The target was an HTH domain protein from Halobacteria.

Target sequence: MSAELHRNDPTRTTQRDTATPGDCEAVLAALEDPDCRALLEATTDEALTAQELTERCDIPRSTTYRKVEQLTDAGLLEERVRISTNGKHASEYRRTFDDVTISLCESEGVTVGISRATASPATGD

Starting nanobody sequence: EVQLVESGGGVVQPGGSLRLSCAASGSISSFRRLQWYRQAAGIERELIATIISSGSTAYVDSVKGRFTISRDNSENTMYLQMNSLRAEDTGLYYCAASPRLSAEPDLYWGQGTLVTVSS

Modelled complex:
Amino acid sequence: MSAELHRNDPTRTTQRDTATPGDCEAVLAALEDPDCRALLEATTDEALTAQELTERCDIPRSTTYRKVEQLTDAGLLEERVRISTNGKHASEYRRTFDDVTISLCESEGVTVGISRATASPATGD
Amino acid sequence: EVQLVESGGGVVQPGGSLRLSCAASGSISSFRRLQWYRQAAGIERELIATIISSGSTAYVDSVKGRFTISRDNSENTMYLQMNSLRAEDTGLYYCAASPRLSAEPDLYWGQGTLVTVSS
């Protein structure tokens, strides 16, 4: 009798972070704002510059920069920097999370949980 | 108002190293962008290196692999480590900083420090 070895599936681990109470207020304010939601949706799977966000989301340029700063301060966007081929600063923004969980519990009141699927090599042995 | 003061410039032989410092009068941790520019004689000032508050860095190709930008919030200072210097690296080096992520942020500028690479 022969046994076939099945392929090893890659093992992914999902790690979740929890926002502090101060972050809770900032996260909730951002999610209430339609412009902030559009910016977060546009950066789900790709990093985009503020100019690309302005064009894709049809948000005025000054508003885009202000709200990108707000989202970065709240920990909802991460910024990475590049110097473009024309020698100018170019920042790209990507959403830091996959899900936000809002909970109300008796002992802590309103809390927010921020979770992100981490695509890294698994050492699941 | 924030003031930036560069130091560490000087004369060095090709292949040599220098470390530039940029001391800030205010808290350096309040800046979202910290940058080094250089200006050779007769050429416009060019951005060569940047570091942002997350720790992300970028370099223009001509210095990549040779120059390293860093920051030390406890010393309130930004640095540029310059290795393998070449004659074309000669120029005035400026530090710059911005507290904002705007497309054309207001930059605070230092006065510049001179680097001369010659045999």

All structures and binding effects described here were computed, not measured.

## Variant 1: R32L

Modelling R32L suggested much poorer binding to the target. In the binder's CDR1, R32 had formed salt bridges with E69 and D73 on a target helix. Leucine offered these acids no charge to pair with, which may be why the variant could not be placed reliably on the target.

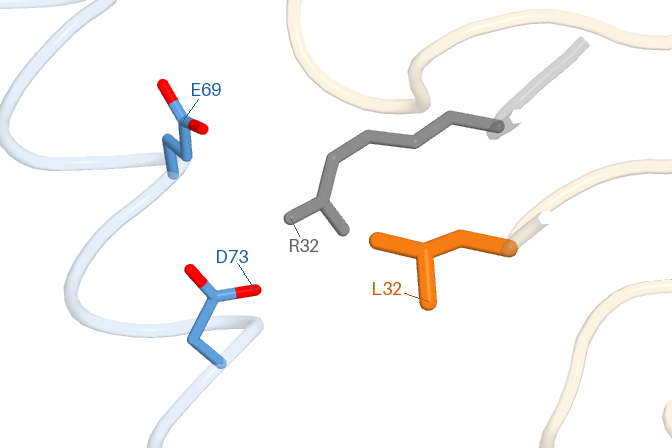
R32L beside target E69 and D73, with the old side chain gray, the new one orange and target residues blue. The close-ups each come from a single predicted structure, whose polar contacts are dashed; the description keeps to bonds found in a majority of the models.

## Variant 2: I52L

With I52L, predicted binding suffered. I52 in CDR2 had rested against the target's strand residues E79, R80 and V81, whereas the leucine variant had no dependable binding mode. The two side chains are equal in size, so their different branching probably mattered.

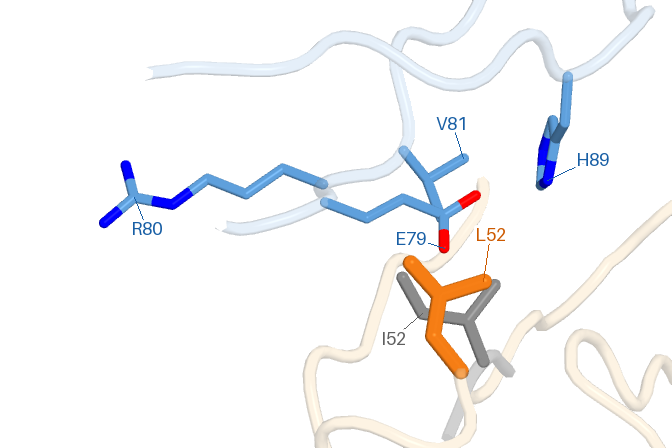
I52L with target E79, R80, V81 and H89.

## Variant 3: A103P

In terms of predicted binding, A103P was neither a gain nor a loss, and the parent sequence was kept. Proline at this CDR3 position lay against target Y65, as alanine had. Binder L101 gained a backbone hydrogen bond to target E69 while binder R33 lost its bond to target H89, possibly an even trade.

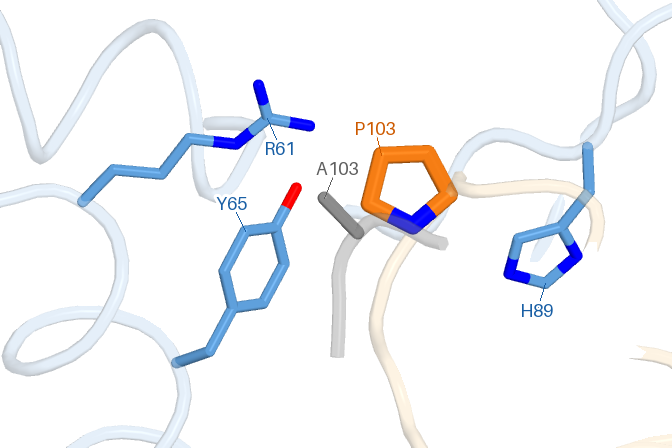
A103P with target R61, Y65 and H89.

## Variant 4: S56L

S56L was predicted to impair binding severely. S56 in CDR2 had touched target R80 and hydrogen-bonded to the backbone of target V81. No convincing complex emerged with leucine, whose side chain cannot hydrogen-bond and may have been too bulky beside the strand.

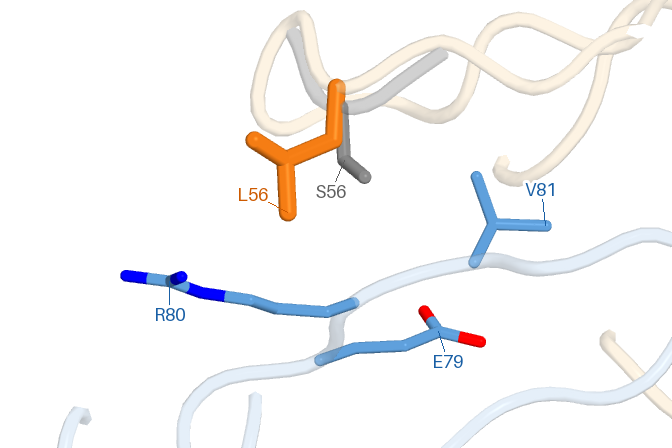
S56L overlaid on the parent's pose, near target E79, R80 and V81.

## Variant 5: A58V

The calculations for A58V pointed to poorer binding. The methyl group of A58 in CDR2 had sat against target V81, R82 and I83. Valine left the binder's placement uncertain, suggesting little room for a branched side chain.

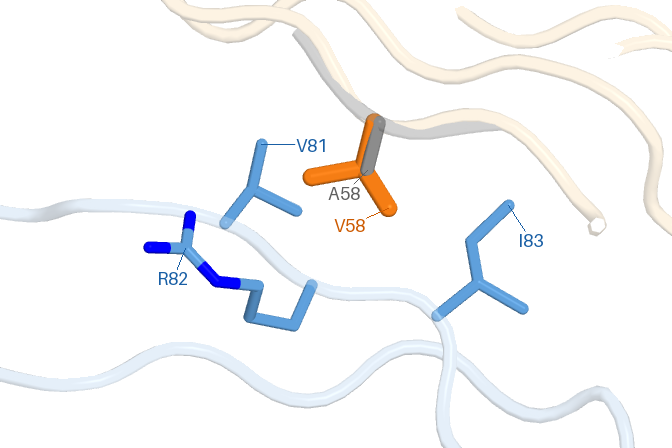
A58V overlaid on the parent's pose, near target V81, R82 and I83.

## Variant 6: T50W

As for T50W, modelled binding suffered badly. T50 in CDR2 had packed against target V81 and I83. Tryptophan can suit such hydrophobic neighbours, but its rings were probably too large here, and no reliable arrangement was found.

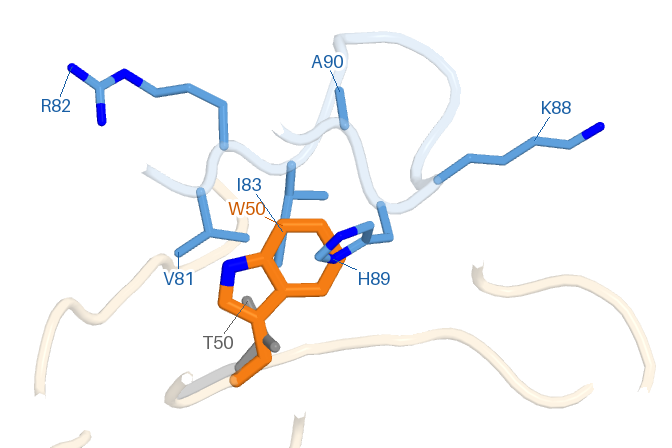
T50W overlaid on the parent's pose, among target residues including V81, I83 and H89.

## Variant 7: I52R

For predicted binding, I52R was a large step backward from the parent sequence. Isoleucine's packing on target E79, R80 and V81 gave way to an ill-defined complex. Although E79 offered a potential salt bridge, this result and I52L together suggested that the site favored isoleucine's compact hydrophobic shape.

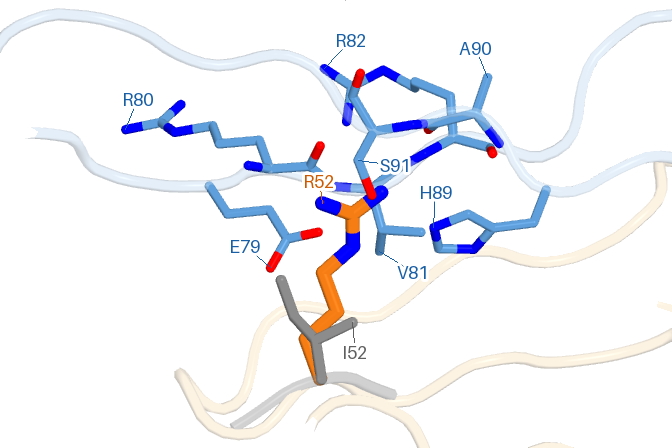
I52R overlaid on the parent's pose, among target residues including E79, R80 and V81.

## Variant 8: R32S

R32S probably impaired binding, according to the prediction, and left no trustworthy pose. Serine cost less than leucine had, but it too lacked the charge for salt bridges with target E69 and D73. The starting design remained the parent sequence.

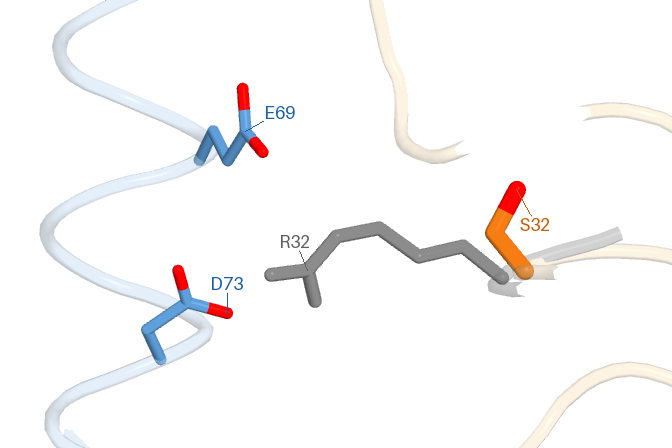
R32S with target E69 and D73.

## Variant 9: R33Y

Modelling R33Y suggested better binding. R33 in CDR1 had both packed against and hydrogen-bonded to target H89. Tyrosine kept the packing, and binder Q35 now supplied a hydrogen bond to H89. An aromatic ring may have been a better neighbour for the histidine. R33Y joined the parent sequence.

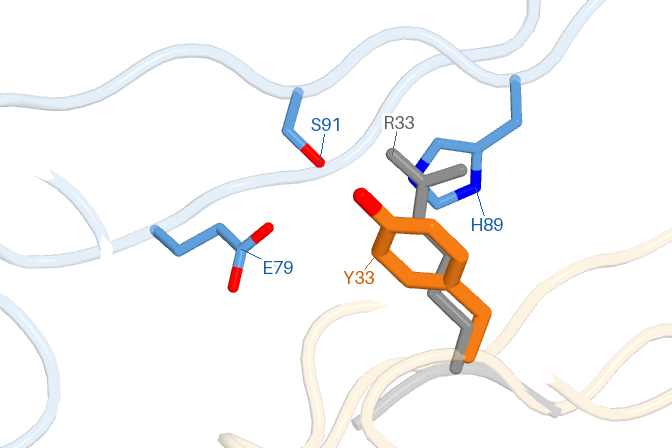
R33Y with target E79, H89 and S91.

## Variant 10: R32S alongside Y33

With R32S on the new parent sequence, predicted binding suffered again. Arginine had bridged to target E69 and D73, while the short serine made no consistent contact with the target. Y33 apparently had not made those salt bridges dispensable, so R32 stayed.

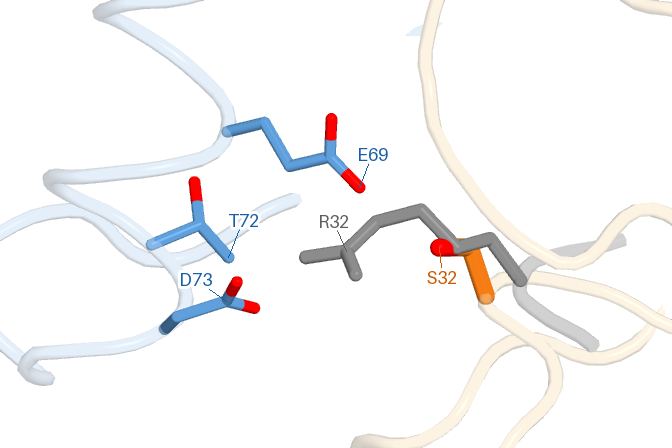
R32S with target E69, T72 and D73.

## Variant 11: A103V

In terms of computed binding, A103V was level with the parent sequence and was not carried forward. Alanine and valine both leaned on R61 and Y65 in the target's helix, so the extra methyl groups seemed to fit without adding anything.

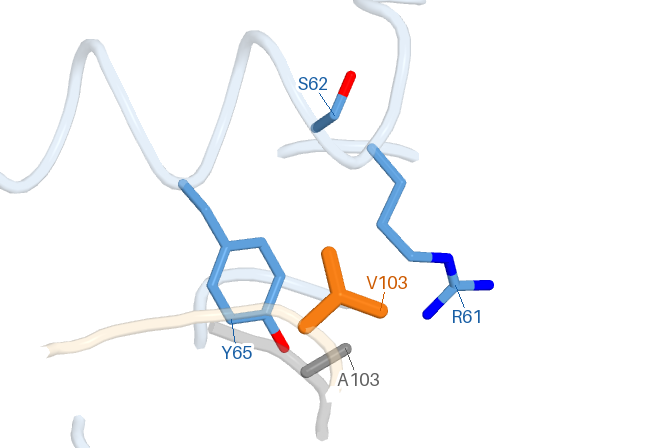
A103V with target R61, S62 and Y65.

## Variant 12: L101P

L101P was predicted to improve binding greatly. L101 in CDR3 had contacted target V68, E69 and Y93, and proline kept only E69. However, binder Y33 gained both packing and a hydrogen bond with target E79. Proline may have stiffened the loop or made room for the tyrosine, outweighing its own lost contacts. L101P joined R33Y in the parent sequence.

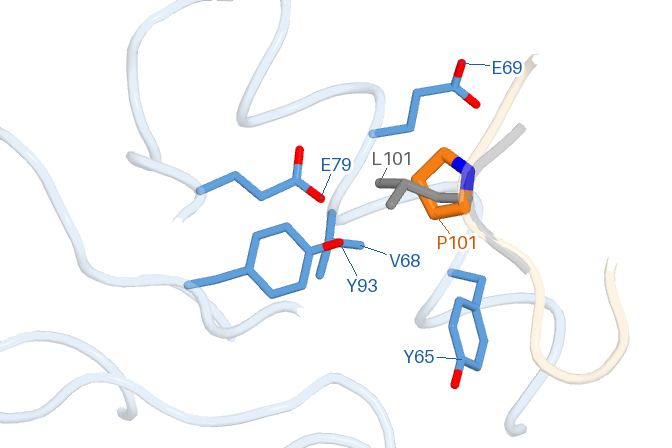
L101P with target Y65, V68, E69, E79 and Y93.

## Variant 13: Y33K

The calculations for Y33K indicated far poorer binding, with no settled position on the target. Binder Y33 had lain against target E79 and H89 and hydrogen-bonded to E79. Lysine could in principle pair with that acid, but both it and arginine fared worse than tyrosine, suggesting that the ring and hydroxyl mattered more than positive charge.

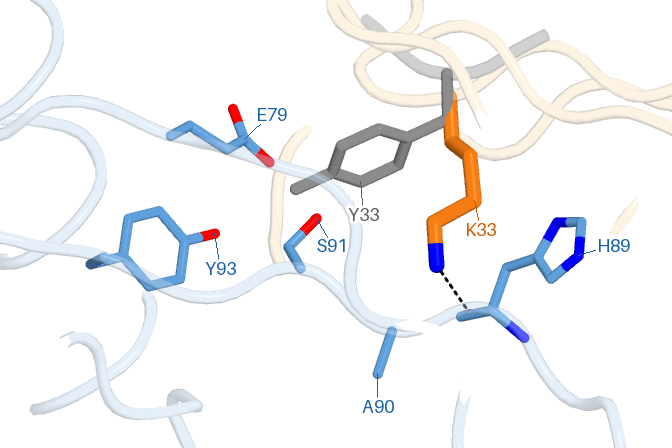
Y33K among target residues including E79, H89 and Y93.

## Variant 14: A103Y

In the case of A103Y, expected binding declined. Tyrosine kept alanine's contacts with target R61 and Y65. Elsewhere, binder A58 gained contact with target I83, but binder Y33 lost its packing against target E79. The large ring may have nudged the binder out of its preferred position.

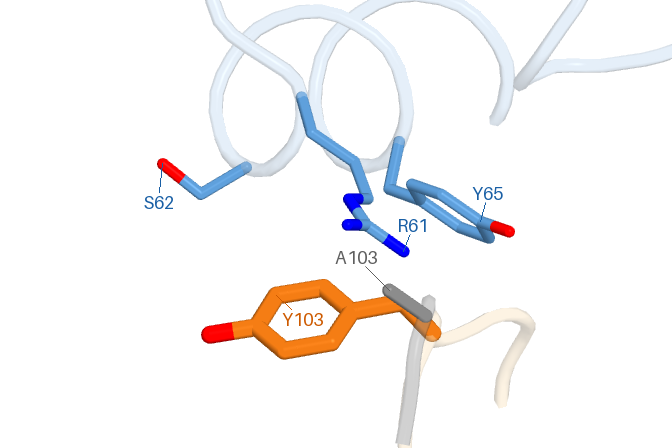
A103Y with target R61, S62 and Y65.

## Variant 15: S56D

In predicted binding, S56D was an improvement over the parent sequence and was carried forward. Aspartate preserved serine's hydrogen bond to the target's V81 backbone and added packing against R80 and V81. Its negative charge may also have suited target R80, although no salt bridge appeared.

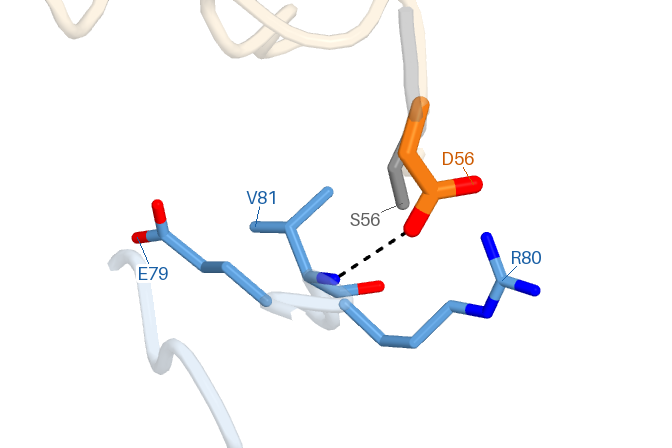
S56D with target E79, R80 and V81.

## Variant 16: A58R

A58R was expected to weaken binding sharply and was not kept. Binder A58 had nestled against target V81 and R82, and arginine yielded no credible complex. As with valine, crowding was a likely cause, perhaps worsened by repulsion from the target's R80 and R82.

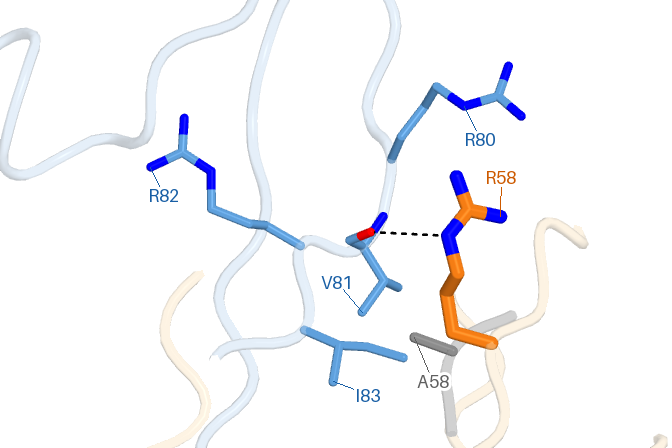
A58R with target R80, V81, R82 and I83.

## The overall best design

The best design combined R33Y, S56D and L101P. Its predicted binding was far better than the starting design's, and its interface was modelled with confidence.

Final sequence: EVQLVESGGGVVQPGGSLRLSCAASGSISSFRYLQWYRQAAGIERELIATIISSGDTAYVDSVKGRFTISRDNSENTMYLQMNSLRAEDTGLYYCAASPRPSAEPDLYWGQGTLVTVSS

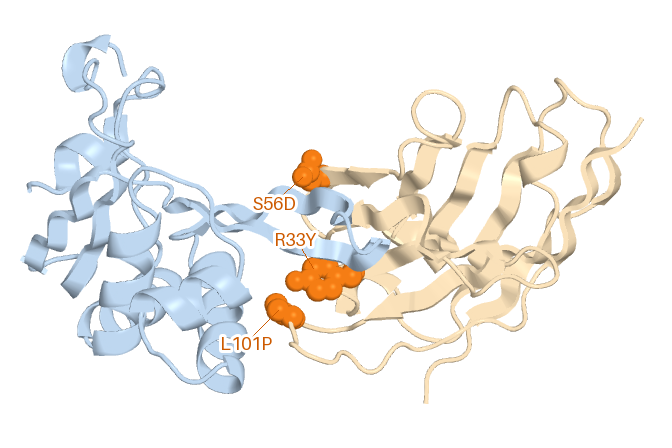
The final complex, with the target pale blue, the binder pale orange and the substituted side chains as orange spheres.

Against the target's helix, the predictions favored arginine at binder position 32, which paired with E69 and D73 and, in the final design, with strand residue E79 too. Next to it they favored tyrosine at 33, packing against target E79 and H89 and hydrogen-bonding to E79 and Y93. In CDR3, proline was preferred to leucine at 101, while 103 tolerated alanine, proline or valine.

Along the target's E79 to I83 strand, the predictions favored a close fit from CDR2: threonine at 50, isoleucine at 52, a small hydrogen-bonding residue at 56 (aspartate over serine) and alanine at 58. Binder Q35, L47 and V60 also made contacts but were never varied. The substitutions to avoid, by these predictions, were those that removed the charge at 32, put a basic residue at 33, reshaped 52, placed leucine at 56, enlarged 50 or 58, or put a large ring at 103.